# A nanobody against a cyanobacterial PEP-utilising enzyme mobile domain

The target is a PEP-utilising enzyme mobile domain-containing protein from unclassified Cyanobacteriota, possibly just one domain of it.

Target sequence: MEGSILVMTQLGSTDGVEGPFILVVPYTDAGWAPLLARAKGLIAEVGGRLSHGAIIAREYGIPAVMDVTQATQRLHTGQWVRLDGQTGRVEVLDPPAP

Starting nanobody, the first template, numbered sequentially along the chain: QVQLVETGGGLVQAGGSLRLSCAASGRTSSIASMAWFRQAPGTEREFVALITYDGSTNYADSVKGRFVISRDNDKNMAYLQMNSLKSEDTAIYYCGATLIFTPEYLTDPSDYGYWGQGTQVTVSS

Computed backbone of the complex, before any changes:
Amino acid sequence: MEGSILVMTQLGSTDGVEGPFILVVPYTDAGWAPLLARAKGLIAEVGGRLSHGAIIAREYGIPAVMDVTQATQRLHTGQWVRLDGQTGRVEVLDPPAP
Amino acid sequence: QVQLVETGGGLVQAGGSLRLSCAASGRTSSIASMAWFRQAPGTEREFVALITYDGSTNYADSVKGRFVISRDNDKNMAYLQMNSLKSEDTAIYYCGATLIFTPEYLTDPSDYGYWGQGTQVTVSS
Repeated sequence: MEGSILVMTQLGSTDGVEGPFILVVPYTDAGWAPLLARAKGLIAEVGGRLSHGAIIAREYGIPAVMDVTQATQRLHTGQWVRLDGQTGRVEVLDPPAP
Repeated sequence: QVQLVETGGGLVQAGGSLRLSCAASGRTSSIASMAWFRQAPGTEREFVALITYDGSTNYADSVKGRFVISRDNDKNMAYLQMNSLKSEDTAIYYCGATLIFTPEYLTDPSDYGYWGQGTQVTVSS
């Protein structure tokens, strides 16, 4: 699955964010659930298969990749990525042409 | 949009040492892992060593304890220190880079989208 990422290091406003996005966060908890309901994918720095974020992503039917160390430092909002929740991989792609 | 250039290959006696360098240019901030692979005539490209974006390393069993991979993110360089070289280490050594971020170690050549031209290492007995 491919899409544009939104990096958030803490909960905050998503004003001006249009369309579906892949959420990149350091961790997830119950406070992230409303934002995850809008996301088409999840990337987290911490958390395993039984983490809160992985469970919520499974319930929402969206792919998730957990344990991507330094994800919020290495990935940047607006980047185009391929996300594969089955293999646990996030591939940075070229941005789409304007 | 990522370019890789290997240097440091050459002829060395068995038991000797070499240090390979790989210089990355272009969209280097998107590089997740860098790795060294090698290929001898009549064989497939073989994993040697990798270093991830967070500094973790993994080695092929055949080189553990003899080779050391390192990375200088400020200079966009990867290095392979090869010690106690054996004749079976003779190969063309390739630097690879991947834009795939993952918690697993990527040891398959198909996971690497960018390659250098290779540098010959020849170990004489």

All structures and outcomes here are computed predictions, with none measured in the laboratory.

## The loops around target R74

Y53D changes a binder CDR2 tyrosine that rests against target T69 and R74 and hydrogen-bonds to the T69 backbone. Is it true that this variant and the template are predicted to bind about equally? No, the variant is predicted to bind far worse, and it has no reliable placement on the target. Aspartate could complement R74 in charge, but it probably cannot replace the ring's reach and broad surface.

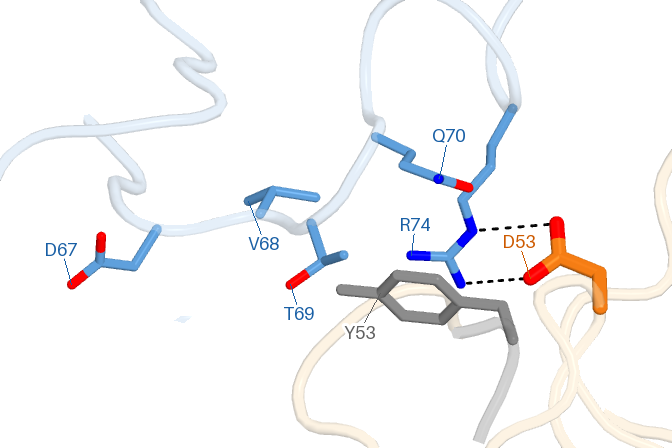
Y53D is shown near target T69, Q70 and R74, with the old side chain gray, the new one orange and target residues blue. Each close-up shows one of several predicted models, with close polar atoms joined by dashes; the text follows the consensus of the predictions, so the two can differ.

Binder I31, in CDR1, forms a backbone hydrogen bond with target R74. Does I31M improve predicted binding? No, it makes it worse and leaves the docking uncertain. Methionine has the same backbone, so the contact does not explain the loss, though branched isoleucine may help shape the loop.

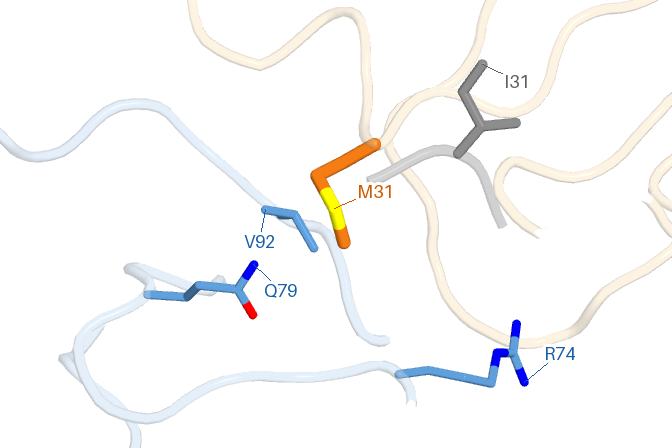
I31M is shown with target R74, Q79 and V92.

In CDR3, binder F101 nestles against target R74, L75 and V92 while pairing its backbone with that of V90. What verdict would you give F101E? The prediction is unfavourable: binding goes down and no dependable complex emerges. A charged carboxylate is probably a poor substitute for a ring among these largely nonpolar surfaces.

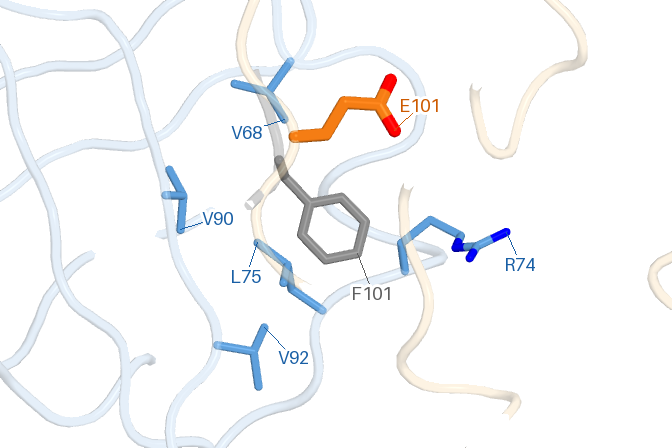
F101E is laid onto the template's pose, near target V68, R74, L75, V90 and V92.

## CDR2 at target T69

Binder D54 touches target T69 without a hydrogen bond. What happens to predicted binding with D54E? It goes up. Glutamate keeps the contact and adds a hydrogen bond to T69, plausibly thanks to its extra methylene.

The rest of the interface shifts too. Binder S29 now hydrogen-bonds to target H76, and binder S30 to Q79 and the R74 backbone, while binder R71 no longer sits close to the like-charged R74. Binder R27 gives up its salt bridge to target D94, and binder T102 its bond to the G88 backbone. The gain may reflect this whole adjustment. The D54E variant becomes the template.

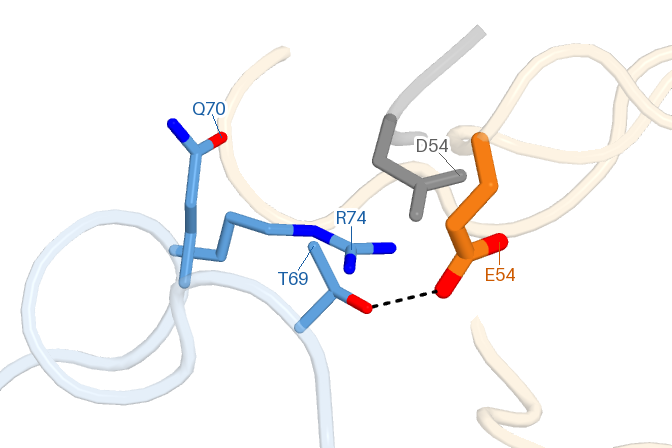
D54E is shown with target T69, Q70 and R74.

E54S shortens the binder side chain that now bonds to target T69. Would you expect it to raise or lower binding? It is predicted to lower it sharply. Serine still touches T69, but the hydrogen bond disappears, as do those from binder S30 to the target R74 backbone and binder Y53 to target Q70. With neither serine nor aspartate making the T69 bond, length seems to matter here.

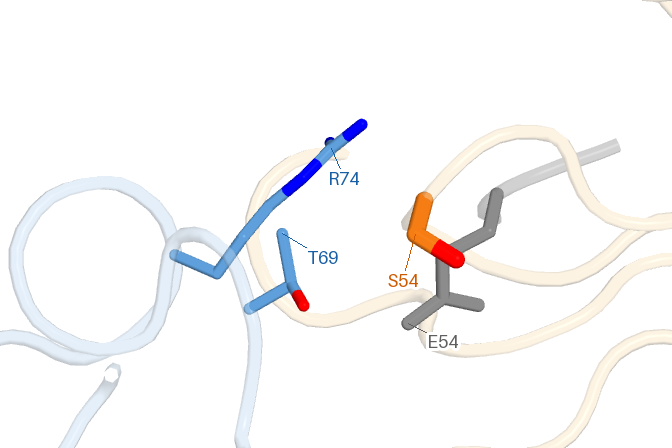
E54S is shown with target T69 and R74.

## Target H76, Q79 and the strand through V92

Binder S30, in CDR1, hydrogen-bonds to target Q79 and the R74 backbone. Does S30H leave predicted binding about where it is? No, binding falls steeply, and the model cannot dock the variant with confidence. Histidine can form hydrogen bonds, but its ring may be too bulky where the small hydroxyl fits.

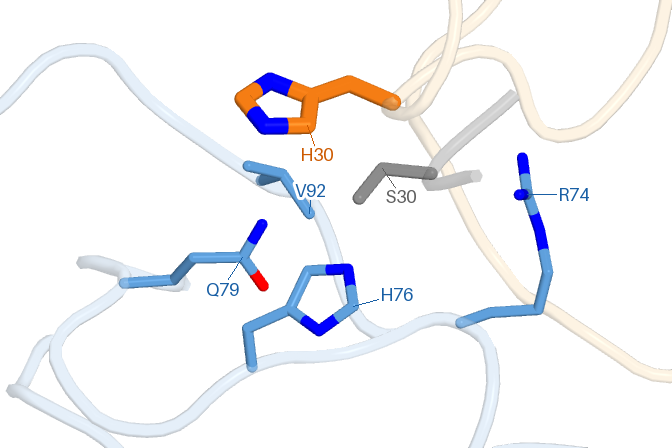
S30H is shown with target R74, H76, Q79 and V92.

Binder L99, in CDR3, lies against target V92, and their backbones are hydrogen-bonded. Is L99R expected to improve binding? No, it is expected to weaken it. Arginine keeps these contacts and adds a salt bridge to target E91 and a bond to the V92 backbone. However, binder S29 and S30 lose their hydrogen bonds to the target, which suggests that the local gain costs CDR1 its seating.

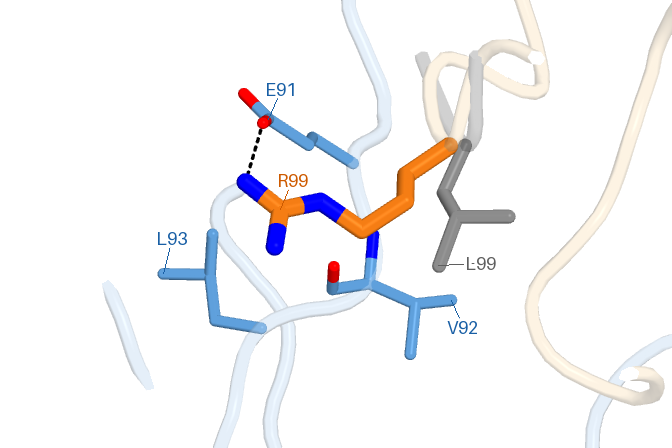
L99R is shown with target E91, V92 and L93.

S30Y and L99V together alter the binder serine bonded to target R74 and Q79 and the leucine beside V92. How would you judge the pair? It is unfavourable, with lower predicted binding. V99 preserves the V92 contacts, while Y30 leans on V92 and lacks the serine's bonds. The binder's R27 regains its bridge to target D94, but its S29, Y53 and E54 lose bonds to H76, Q70 and T69. Bulk at position 30 may be responsible, though neither mutation is tested alone.

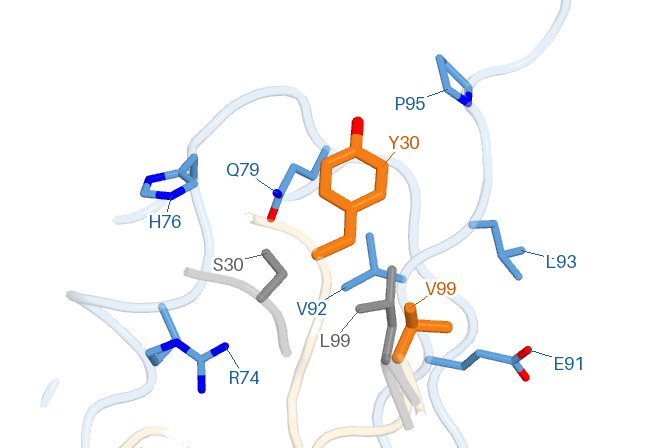
S30Y and L99V are shown with target R74, H76, Q79, E91, V92 and P95.

Binder R27, in CDR1, now rests against target Q79, and binder I100, in CDR3, lies across target R89 and E91. What happens when R27S is combined with I100R? Predicted binding drops a long way, with no trustworthy arrangement of the complex. Serine offers Q79 less surface, and the new arginine might repel R89, but their effects cannot be separated.

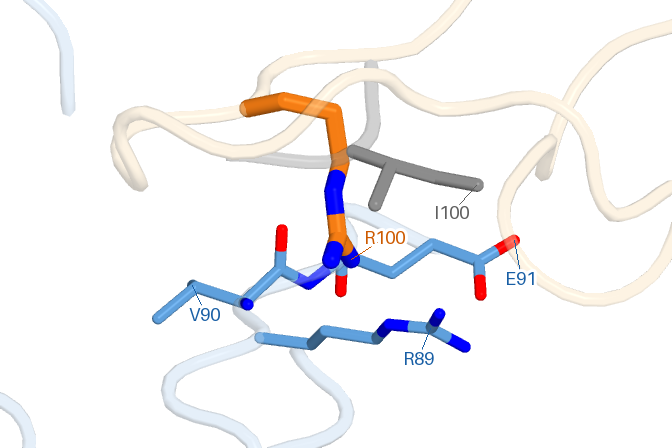
I100R is shown with target R89, V90 and E91.

Binder S29, in CDR1, hydrogen-bonds to target H76. Should S29H raise or lower binding relative to the template? The prediction lowers it greatly, and the binder's position becomes uncertain. As at position 30, a ring may not fit where serine's short polar side chain does.

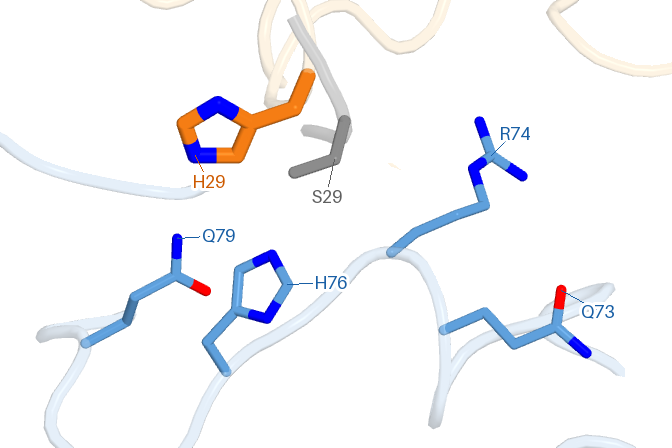
S29H is shown with target Q73, R74, H76 and Q79.

## CDR1 and CDR2 along the target's T69 to Q79 stretch

In the current template, binder Y53 contacts target T69, Q70 and R74 and hydrogen-bonds to Q70. True or false: Y53W is predicted to bind about equally? False, it is predicted to bind worse. Tryptophan retains the Q70 bond and the R74 contact, and binder E54 gains a salt bridge to R74, but the ring no longer fits snugly against T69 and Q70. An aromatic seems better tolerated than aspartate, with tyrosine's shape the closer match.

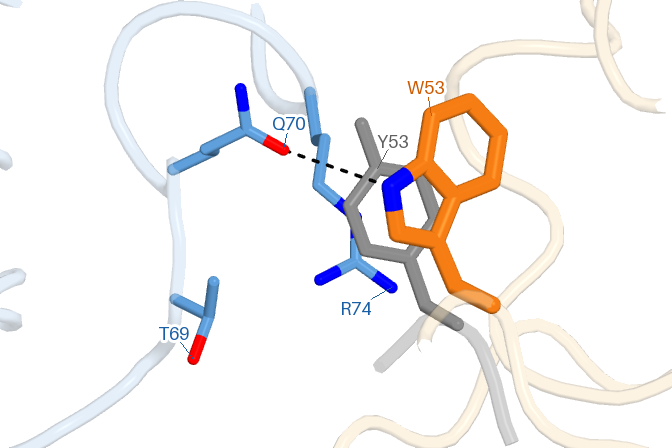
Y53W is shown with target T69, Q70 and R74.

S30R and Y53R replace the binder serine bonded to target R74 and Q79 and the tyrosine spanning T69, Q70 and R74. Do they improve predicted binding? No, they make it much worse, and no convincing complex forms. Both bring positive charge near R74, so repulsion is plausible, although either could also simply fit badly.

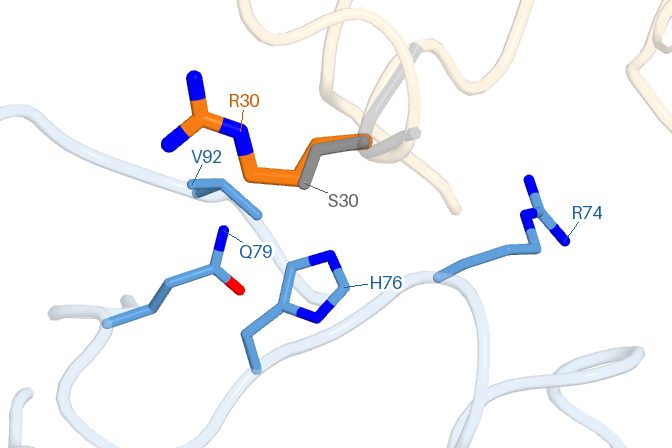
S30R is laid onto the template's pose, near target R74, H76, Q79 and V92.

R27I changes only the binder CDR1 arginine that leans on target Q79. What is your verdict? It is strongly unfavourable in the prediction, with the docking left unresolved. That modest contact hardly explains so large a loss. Arginine's length or charge may help orient the loop, which would also fit the result of the pair containing R27S.

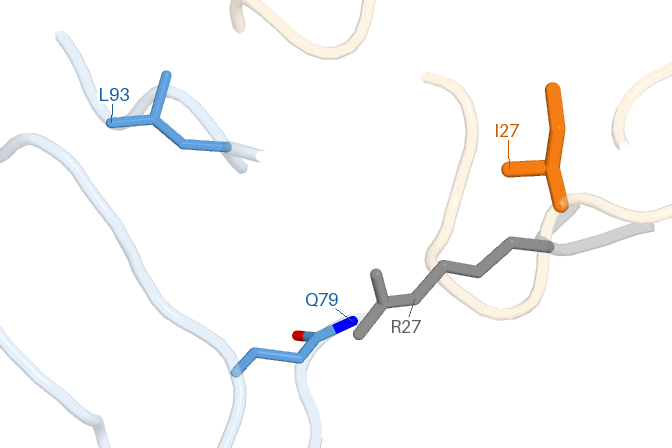
R27I is laid onto the template's pose, near target Q79 and L93.

## CDR3 and its surroundings

I100L and P103V both fall in CDR3, where binder I100 lies over target R89 and E91 and binder P103 only grazes T87 and G88. What becomes of predicted binding? It falls heavily, and the variant finds no well-defined position. Leucine branches differently from isoleucine, and valine lacks proline's backbone constraint. Either might disturb the loop, but the cause is not isolated.

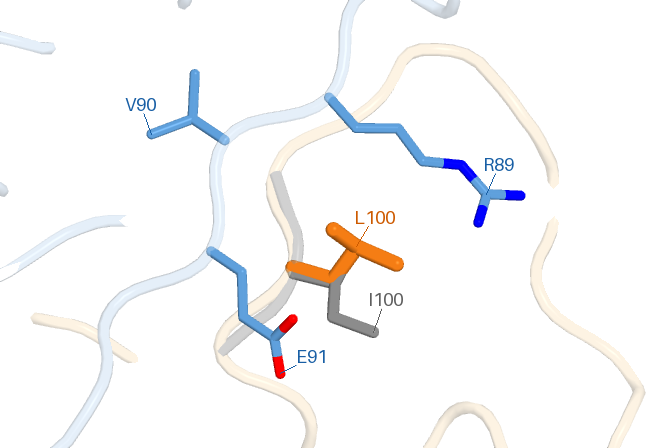
I100L is shown with target R89, V90 and E91.

Binder S33 in CDR1 and T98 in CDR3 have no lasting contact with the target. Would S33T with T98S raise or lower binding? They are predicted to lower it greatly, leaving the binding mode in doubt. Target contacts offer no explanation. Adding one methyl group and removing another may alter how the loops are supported.

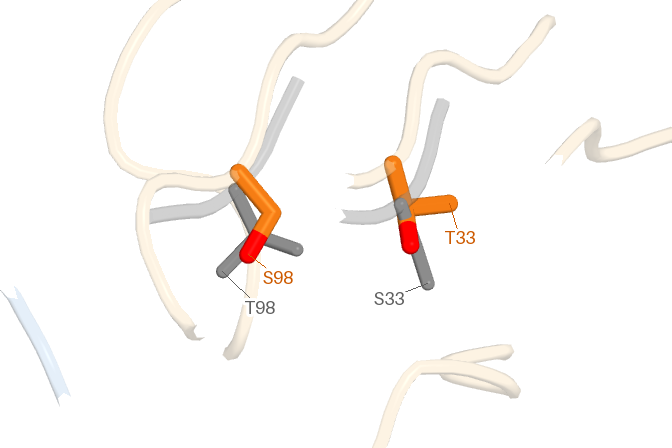
S33T and T98S are shown, with no target residue near enough to draw.

L99N puts a polar side chain in place of the binder leucine that lies against target V92 and pairs with its backbone. Are variant and template predicted to bind alike? No, the variant fares far worse. Asparagine keeps the backbone pairing, adds a bond to the V92 backbone and touches E91, but loses the nonpolar contact with V92. As with L99R, binder S29 and S30 lose their hydrogen bonds. Arginine keeps the V92 packing and suffers less, so that packing probably matters.

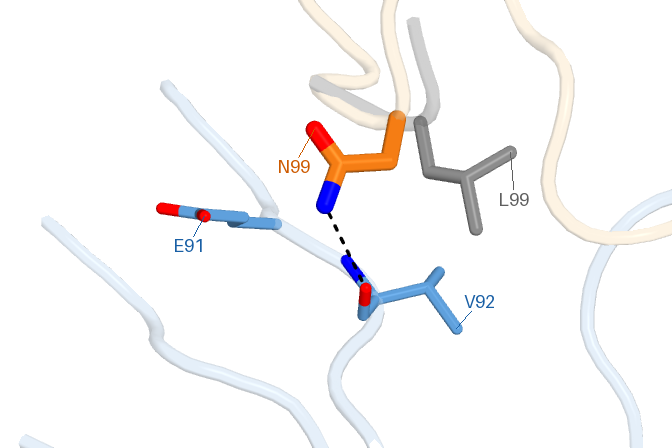
L99N is shown with target E91 and V92.

P103K and T107I change two binder CDR3 residues: the proline that skims target T87 and G88, and a threonine with no persistent target contact. Does the pair improve predicted binding? Yes. K103 settles against target D67, forming a salt bridge and a hydrogen bond to its backbone, and binder S30 gains contact with V92. I107 still makes no steady contact. The new charge pair is the likeliest reason, though a contribution from T107I cannot be excluded. This variant becomes the template.

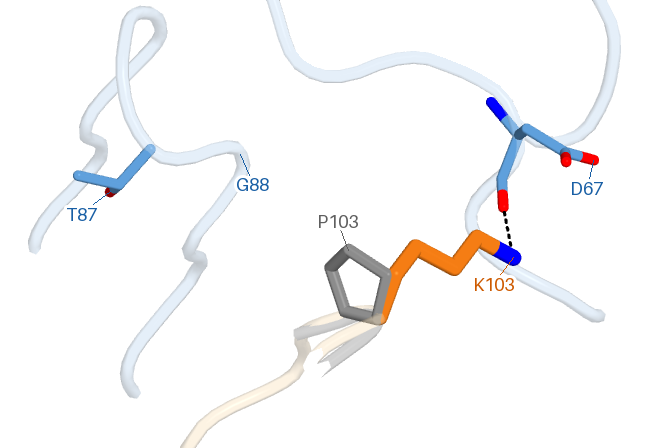
P103K is shown with target D67, T87 and G88.

Binder D111, in CDR3, forms a salt bridge with target R89 in the starting design but only brushes it in the current template. What verdict does D111E deserve? A favourable one, as predicted binding goes up. Glutamate restores the salt bridge, probably through its longer reach, although binder S30 loses its contact with V92. The mutation is kept.

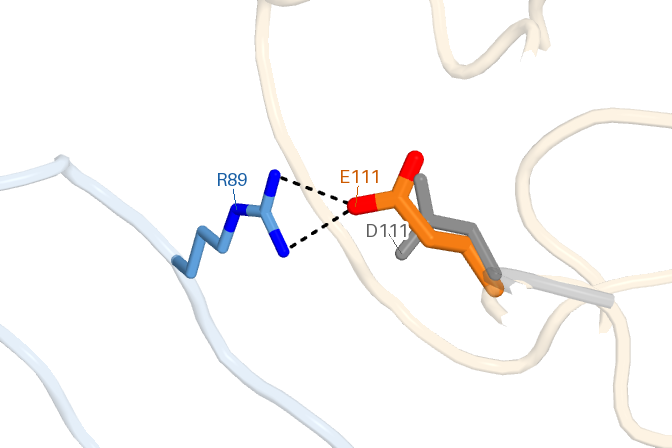
D111E is shown with target R89.

## What this target wants from a binder

The best design carries D54E, P103K, T107I and D111E. It has a confidently modelled interface and is predicted to bind far better than the starting nanobody.

Final sequence: QVQLVETGGGLVQAGGSLRLSCAASGRTSSIASMAWFRQAPGTEREFVALITYEGSTNYADSVKGRFVISRDNDKNMAYLQMNSLKSEDTAIYYCGATLIFTKEYLIDPSEYGYWGQGTQVTVSS

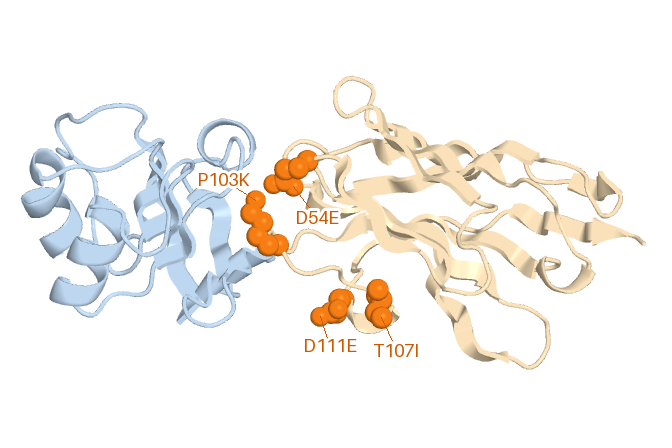
The final complex is shown with the target pale blue, the binder pale orange and the side chains that differ from the start as orange spheres.

The predictions favor a CDR3 that pairs its backbone with the target strand at V90 and V92 and covers the neighbouring surface with nonpolar side chains. Binder L99 lies against V92, I100 across R89 and E91, and F101 among V68, R74, L75 and V90. Around this core they favor long, complementary charges, with binder K103 meeting target D67, and binder E104 and E111 meeting target R89.

In the other loops, the models prefer small hydrogen-bonding side chains at binder positions 29 and 30, facing target H76, Q79 and the R74 backbone. They prefer tyrosine at 53, spread over T69, Q70 and R74, and glutamate at 54, long enough to bond to T69.

The predictions argue against bulk at 29 or 30, polar or charged replacements at 99 and 101, and short side chains at 53 or 54. They also favor leaving binder R27, I31 and the S33 and T98 pair alone, despite their limited or absent target contacts. A new salt bridge does not by itself raise predicted binding, as L99R and Y53W show. In these models it accompanies a gain when the existing packing and hydrogen bonds largely survive.